The target was restriction endonuclease subunit S from Lentilactobacillus parabuchneri.

Target sequence (possibly a single domain): MTEIKQPKLRFSGFTDPWEQRKLGDVTRIIGGGTPDSHNPQYWNGEVNWFTPTEIDGSHYVKFSKRKITKEGLKKSSAKLLPAGSVLLTSRATIGDMAIILKPSATNQGFQSIATNANISNEFIYAMEPKIKAYALKHAAGSTFLEISSHEVKNMKIPFPSYDEQSKLGDLSVTIGNLIAANQDKINQLKQLKKLLMQKIFSQEWRFKGFTDPWYTRKCQNGTFAEVR

Starting nanobody, numbered sequentially: EVQLVESGGGLVQPGGSLRLSCAASGYIDRIAGTGWYRQAPGKGREFVAAIYRSGGTNYADSVKGRFTISRDNSKNTVYLQMNSLRAEDTAVYYCAARDDFDLDKLYWGQGTQVTVSS

This is the structural model for those sequences.
């Protein structure tokens, strides 16, 4: 039985209830594989091959650190994901996401989501906080925690129509771009602060009217005396 | 290759504390997670605690509330703070790291002895 809910906020013109669906029922969940590392014929080819630590918070990824050959792909458990697929880390890190810009493979640390004409990849990516919370809750293992393909397929996600998914995805991308632009500005301000303090402490710059040399004082007993 | 070196073991009285260190060297960018395992005499190796690259942690039920795992990325070192030690905590403690490239591969340290005795 599908539990139907309405969001508190919604784009104008959308009134249909969101429908709870299992992720595996509406998308393809695709694991990865590792070609034999001792066979050089499988490596340094043209096929992207991602590992979990390469998923660093970037929304999109185009090139992997390492690549495999078509033979490496064919002779291993690695599978080719179509461009636009959503990478989802399932081992090593859990619940991190990125959208691939080119057809790519992964090692076995992913349970990636190949979408279709009825499911927006940007909508899936926008659901990352909910997907990550689910993945962490359902991770299991006696050594390092992992989320299985079975658990990812069974994740229930509320889906609106594709048109509404698309608008929500576009909103998420727009907000992400604004966040990135502001972080760049913050980083620039941090660099300026660092440079100014460096110049002041090296005595290259001083406020007008202050000409005395700086004094050096010895720190005693882990307690710091006044500095002026 | 990743090399792991444990330190900080020793003899301690019940109720006491020790801090274990696991220093990593080599291809440290390939480390996806680091954990502690222990082996008491005549028993198999058992999980104690893990910290993942994301910062998440996981503990065995027998050590929850008493042990804390943490990481200092500037030193490439993972720590296990062990408080309220009991005789049953006596074991050789091993550090292990999971390889990001081959997730079925673990790198192991040589182990450090922890003895809880009055």
């Amino acid at each position: 039985m599908t539990e139907i809910k309405q969001p508190k906020l919604r784009f104008s013109g959308f009134t249909d209830p969101w429908e709870q669906r299992k992720l595996g029922d509406v998308t393809r969940i695709i694991g990865g594989g590792t070609p034999d590392s001792h066979n050089p014929q499988y490596w340094n080819g043209e096929v992207n091959w991602f590992t979990p630590t390469e998923i660093d918070g970037s929304h999109y990824v185009k090139f992997s650190k390492r690549k495999i050959t078509k033979e490496g792909l064919k002779k291993s458990s690695a599978k080719l994901l179509p461009a636009g697929s959503v990478l989802l880390t399932s081992r090593a890190t859990i619940g991190d996401m990125a959208i691939i810009l080119k057809p790519s493979a992964t090692n076995q640390g992913f349970q990636s989501i190949a979408t279709n004409a009825n499911i927006s990849n940007e909508f899936i990516y926008a659901m990352e906080p909910k997907i990550k919370a689910y993945a962490l809750k359902h991770a299991a293992g006696s050594t390092f925690l992992e989320i299985s393909s079975h658990e990812v397929k069974n994740m229930k996600i509320p889906f609106p129509s594709y048109d509404e998914q698309s608008k929500l995805g576009d909103l998420s991308v727009t907000i992400g771009n604004l966040i990135a632009a502001n972080q760049d500005k913050i980083n620039q301000l941090k660099q300026l602060k660092k440079l100014l303090m460096q110049k002041i402490f090296s005595q290259e710059w001083r406020f007008k009217g202050f000409t005395d040399p700086w004094y050096t004082r010895k720190c005693q007993n882990g307690t710091f005396a006044e500095v002026r | 290759e990743v090399q792991l070196v444990e330190s900080g073991g020793g003899l301690v009285q019940p109720g006491g504390s020790l801090r274990l260190s696991c220093a990593a060297s080599g291809y440290i960018d390939r480390i996806a997670g680091t954990g502690w395992y222990r082996q008491a005499p005549g028993k198999g190796r058992e999980f104690v605690a893990a910290i993942y690259r994301s910062g998440g942690t996981n503990y065995a039920d027998s050590v929850k509330g008493r042990f804390t795992i943490s990481r200092d990325n500037s030193k490439n070192t993972v720590y296990l703070q062990m408080n309220s030690l009991r005789a049953e905590d006596t074991a050789v403690y091993y550090c292990a790291a999971r390889d990001d490239f081959d997730l079925d591969k673990l790198y192991w340290g040589q182990g450090t002895q922890v003895t809880v005795s009055s």

All structures and binding effects below were computed, not measured.

## Trial 1

The first substitutions were A50F/R98Y. Both original binder residues lay against target F144, and R98 also formed a salt bridge with target E146 while sitting near target R91, a like charge. The variant scored below the starting design, which remained the incumbent. Y98 contacted target A92 and F144 but gave up the salt bridge, and F50 only grazed A92. Binder Y52 lost its F144 contact and its hydrogen bond to the target L145 backbone, suggesting that the added rings crowded the site.

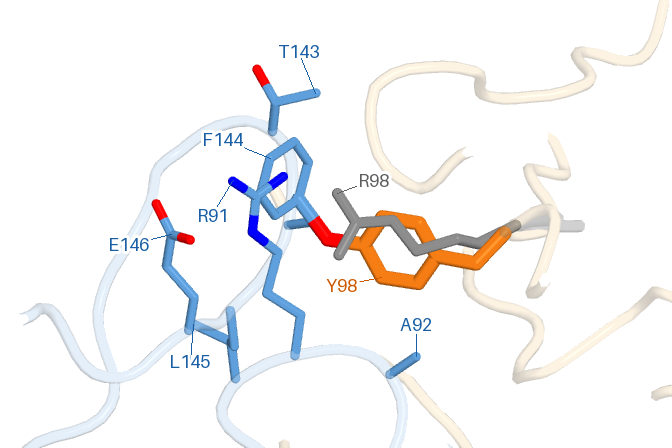
R98Y near target R91, F144 and E146, with the old side chain gray, the new one orange and target residues blue. Each close-up shows one of several predicted models, with close polar atoms joined by dashes; the text counts only contacts that most of the models share.

## Trial 2

In T34I/D100H/F101Y/L103Y, binder T34 had skimmed target F144, and D100 had hydrogen-bonded to target T51, T53 and N107. F101 had nestled among target S37, W43, W49 and R66, with L103 against target R91 and Q108. The set was expected to reduce affinity greatly. No reliable bound structure emerged, leaving the cause unresolved.

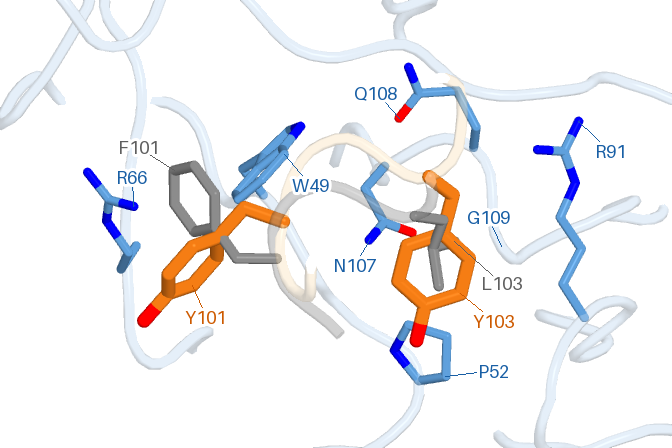
F101Y/L103Y with target W49, R66, R91 and Q108.

## Trial 3

G33W/G35W replaced two CDR1 glycines that had lightly touched target F144. This pair scored far below the incumbent. The binder could not be placed confidently; two indole rings may have been too bulky for the interface or the nanobody fold.

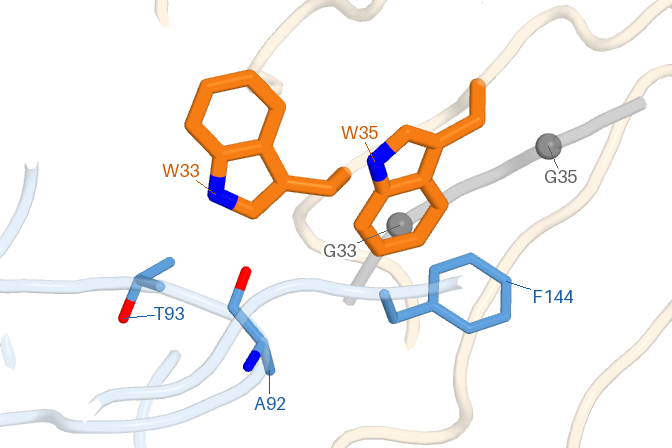
G33W/G35W with target A92, T93 and F144.

## Trial 4

R98Y/L103F altered the arginine beside target F144 and E146 and the leucine beside target R91 and Q108. Reduced affinity was expected. Y98 met target A92 and F144, and F103 spread over target P52, R91, N107 and G109. Despite some new packing elsewhere, losing the salt bridge and binder Y52's bond to target L145 may again have been costly.

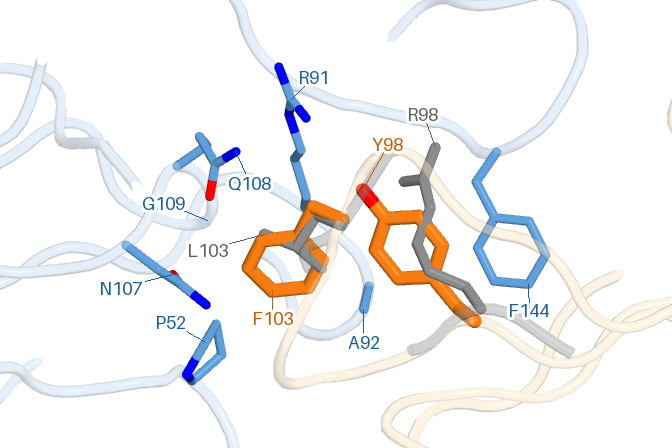
R98Y/L103F with target P52, R91, A92 and F144.

## Trial 5

G35D/L103F changed a glycine at the edge of target F144 and the leucine on target R91 and Q108. The result scored far below the incumbent. Its binding geometry was uncertain, though burying a carboxylate at position 35 was a plausible penalty.

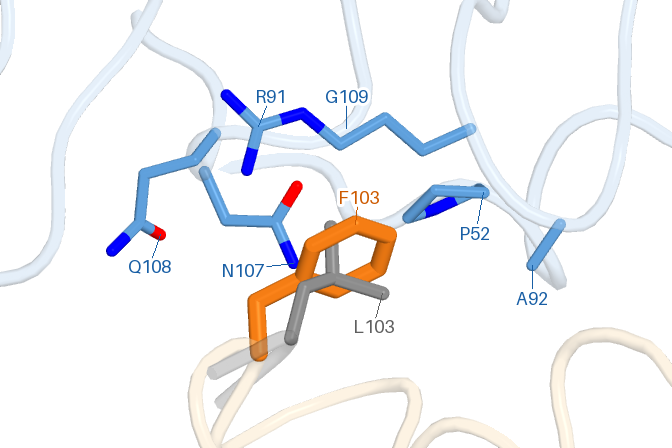
L103F with target P52, R91 and Q108.

## Trial 6

R98Q/L106V replaced two binder residues touching target F144, including the arginine near target R91 and E146. The pair was expected to enhance affinity and was carried forward. Both new residues retained F144, and V106 added target T143. Relief of repulsion from R91 may have outweighed the lost salt bridge, without tyrosine's bulk, but neither substitution was tested alone.

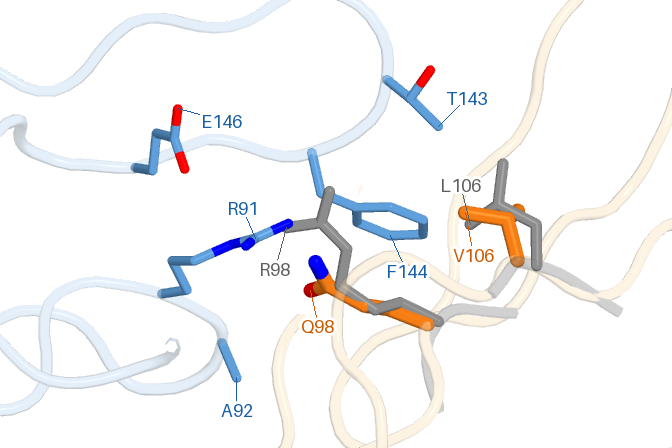
R98Q/L106V with target R91, T143, F144 and E146.

## Trial 7

Next came D29Y/G35A/L103P/D104Y. D29 and G35 had brushed target K65 and F144, respectively. L103 had touched target P52, R91, Q108 and G109, while D104 had formed a salt bridge with R91 and a hydrogen bond with Q108. The combination scored below the incumbent. A35 reached F144, P103 kept a backbone bond to R91, and Y104 hydrogen-bonded to target E146. These contacts apparently did not repay the loss of the salt bridge and of the bonds from binder D102 and D104 to Q108.

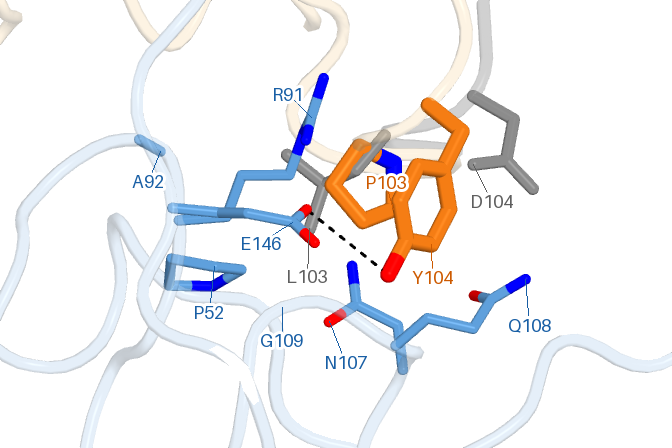
L103P/D104Y with target R91, Q108 and E146.

## Trial 8

Before A32N/Q98Y/L103Q/V106F, A32 had rested on target A92, Q98 and V106 on target F144, and L103 on the patch around target P52 and R91. A large reduction in affinity was expected. N32 gained hydrogen bonds to target R91 and T93, but Q103 lost P52, F106 lost target T143, and binder Y52 left F144. Crowding by the new rings and poorer nonpolar packing were possible causes.

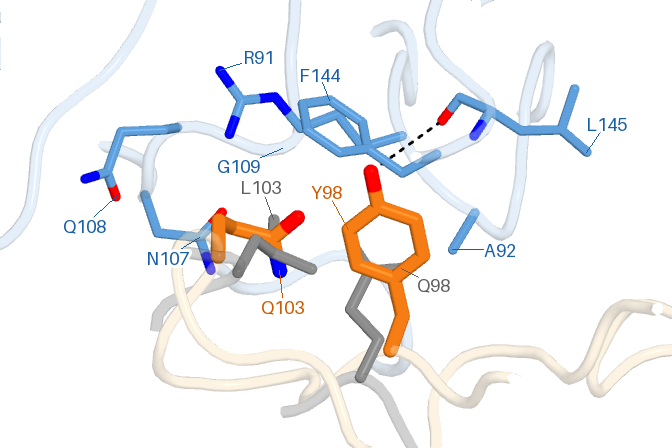
Q98Y/L103Q with target R91, Q108 and F144.

## Trial 9

G56L/L103I changed a CDR2 glycine with no stable target contact and the leucine over target P52, R91, Q108 and G109. The design scored above the incumbent and replaced it. L56 reached target L136 in a helix, while I103 kept the leucine's contacts and added target N107. Either gain in packing could have helped.

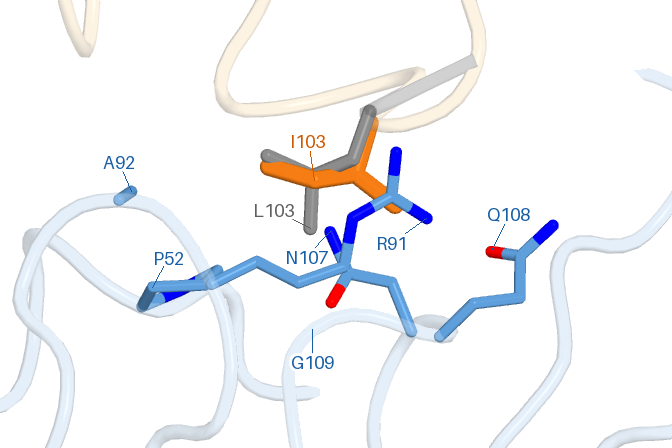
L103I with target P52, R91, N107 and Q108.

## Trial 10

N58M/F101Y replaced an asparagine lying on target L145 and the ring among target S37, W43, W49 and R66. It scored far below the incumbent. M58 retained L145, whereas Y101 lost S37 and both tryptophans. The extra hydroxyl probably fitted this aromatic pocket poorly, although M58 may have contributed.

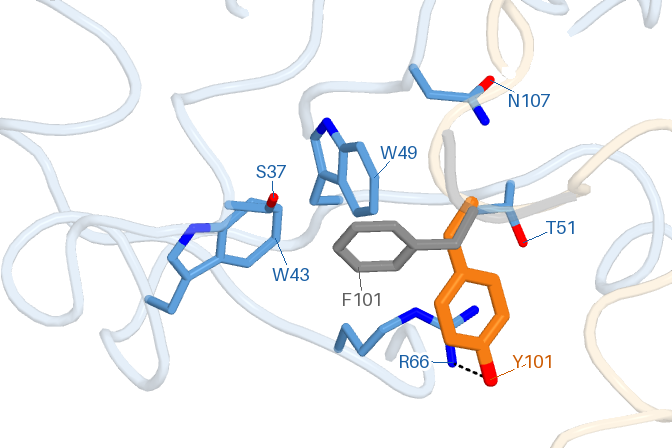
F101Y with target S37, W43, W49 and R66.

## Trial 11

Y52I/F101Y changed the same phenylalanine along with Y52, which had touched target A92, F144 and L145 and bonded to the L145 backbone. These substitutions were expected to reduce affinity sharply. I52 met target I94 and F144 but could not supply that hydrogen bond. Y101 again missed both tryptophans, so two contact regions seemed to suffer together.

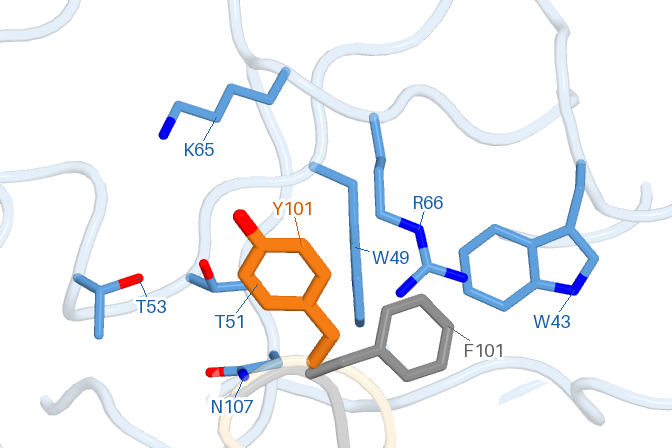
F101Y with target W43, W49, T51 and R66.

## Trial 12

Q98V/F101D replaced the glutamine on target F144 and the phenylalanine in the target's tryptophan pocket. The variant scored far below the incumbent. V98 kept F144. D101 formed a salt bridge with target R66 and touched W49, but lost S37 and W43, while binder I103 lost its backbone bond to target R91. A charge pair appeared to be a poor exchange for aromatic packing.

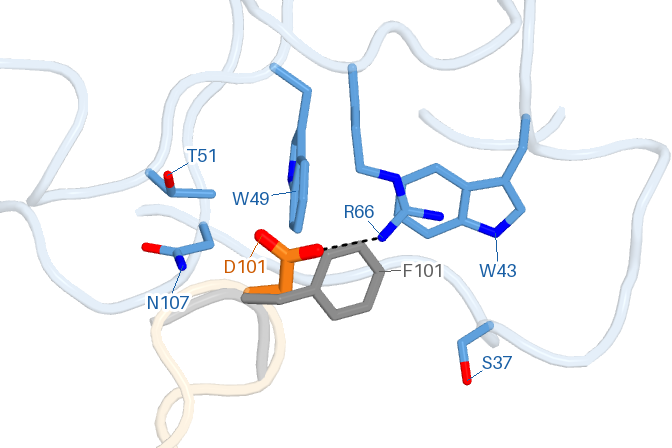
F101D with target W43, W49 and R66.

## Trial 13

Q98L/F101D revisited those two positions, beside target F144 and the tryptophans. It was expected to reduce affinity, though less severely than trial 12. D101 again paired with target R66, now touching neither tryptophan. Only residue 98 distinguished the two variants, so leucine was better tolerated than valine here, perhaps because it reached target A92 as well as F144.

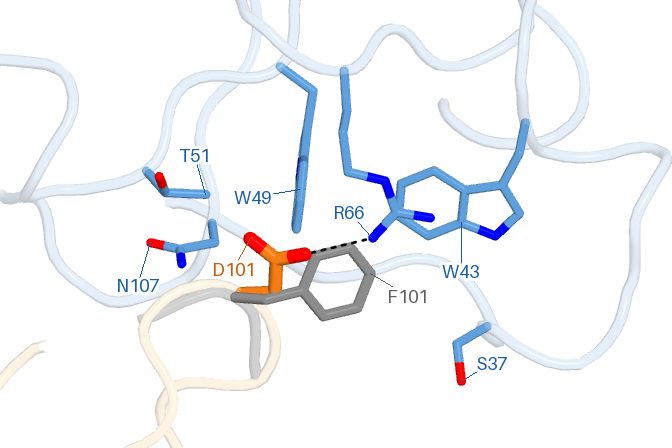
F101D with target S37, W49, R66 and N107.

## Trial 14

In Y52E/S54G/I103L/V106L, Y52 had contacted target A92, F144 and L145, and S54 had lacked a consistent partner. I103 had covered the patch around target R91, and V106 had touched target T143 and F144. The set scored above the incumbent and was kept. E52 made hydrogen bonds to the backbones of A92 and L145, and G54 bonded to A92 backbone to backbone. These bonds may explain the gain, since the restored leucines each touched less of the target, but no substitution was isolated.

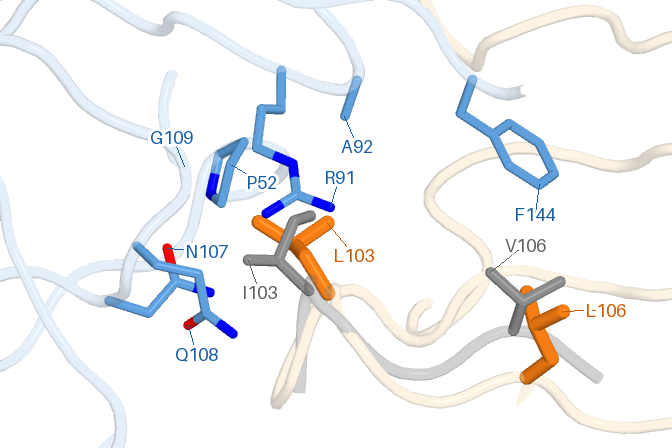
I103L/V106L with target P52, R91, Q108 and F144.

## Final design

The best design came from trial 14. It carried Y52E/S54G/G56L/R98Q relative to the start and scored far above it, with a confidently predicted interface.

Final sequence: EVQLVESGGGLVQPGGSLRLSCAASGYIDRIAGTGWYRQAPGKGREFVAAIERGGLTNYADSVKGRFTISRDNSKNTVYLQMNSLRAEDTAVYYCAAQDDFDLDKLYWGQGTQVTVSS

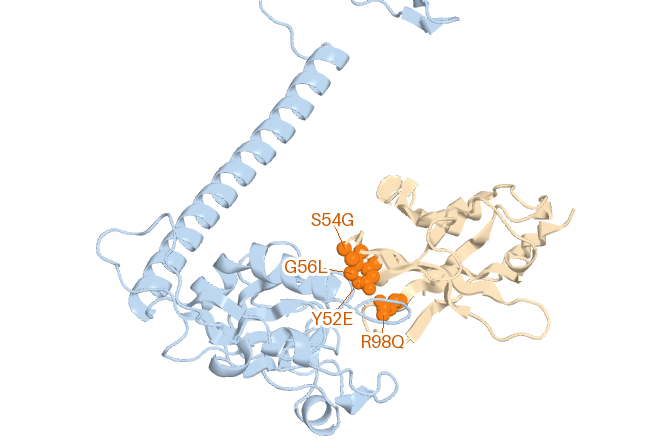
The final complex, with the target pale blue, the binder pale orange and side chains differing from the start as orange spheres.

## What the predictions favored

In CDR3, the predictions favored F101 against target W43 and W49, D100 hydrogen-bonding to target T51 and T53, and D104 pairing with target R91. Leucine or isoleucine suited position 103, over target P52 and R91. Around target F144, they favored neutral Q98, small A50, and leucine or valine at 106. In CDR2, the preferred combination had E52 and G54 bonding to the target backbone, with L56 and N58 against target L145.

The predictions disfavored designs with tyrosine or aspartate at 101, tryptophans at 33 and 35, aspartate at 35, or added aromatic rings at 50, 98, 103, 104 or 106. Because substitutions came in groups, these preferences for individual positions remained inferences.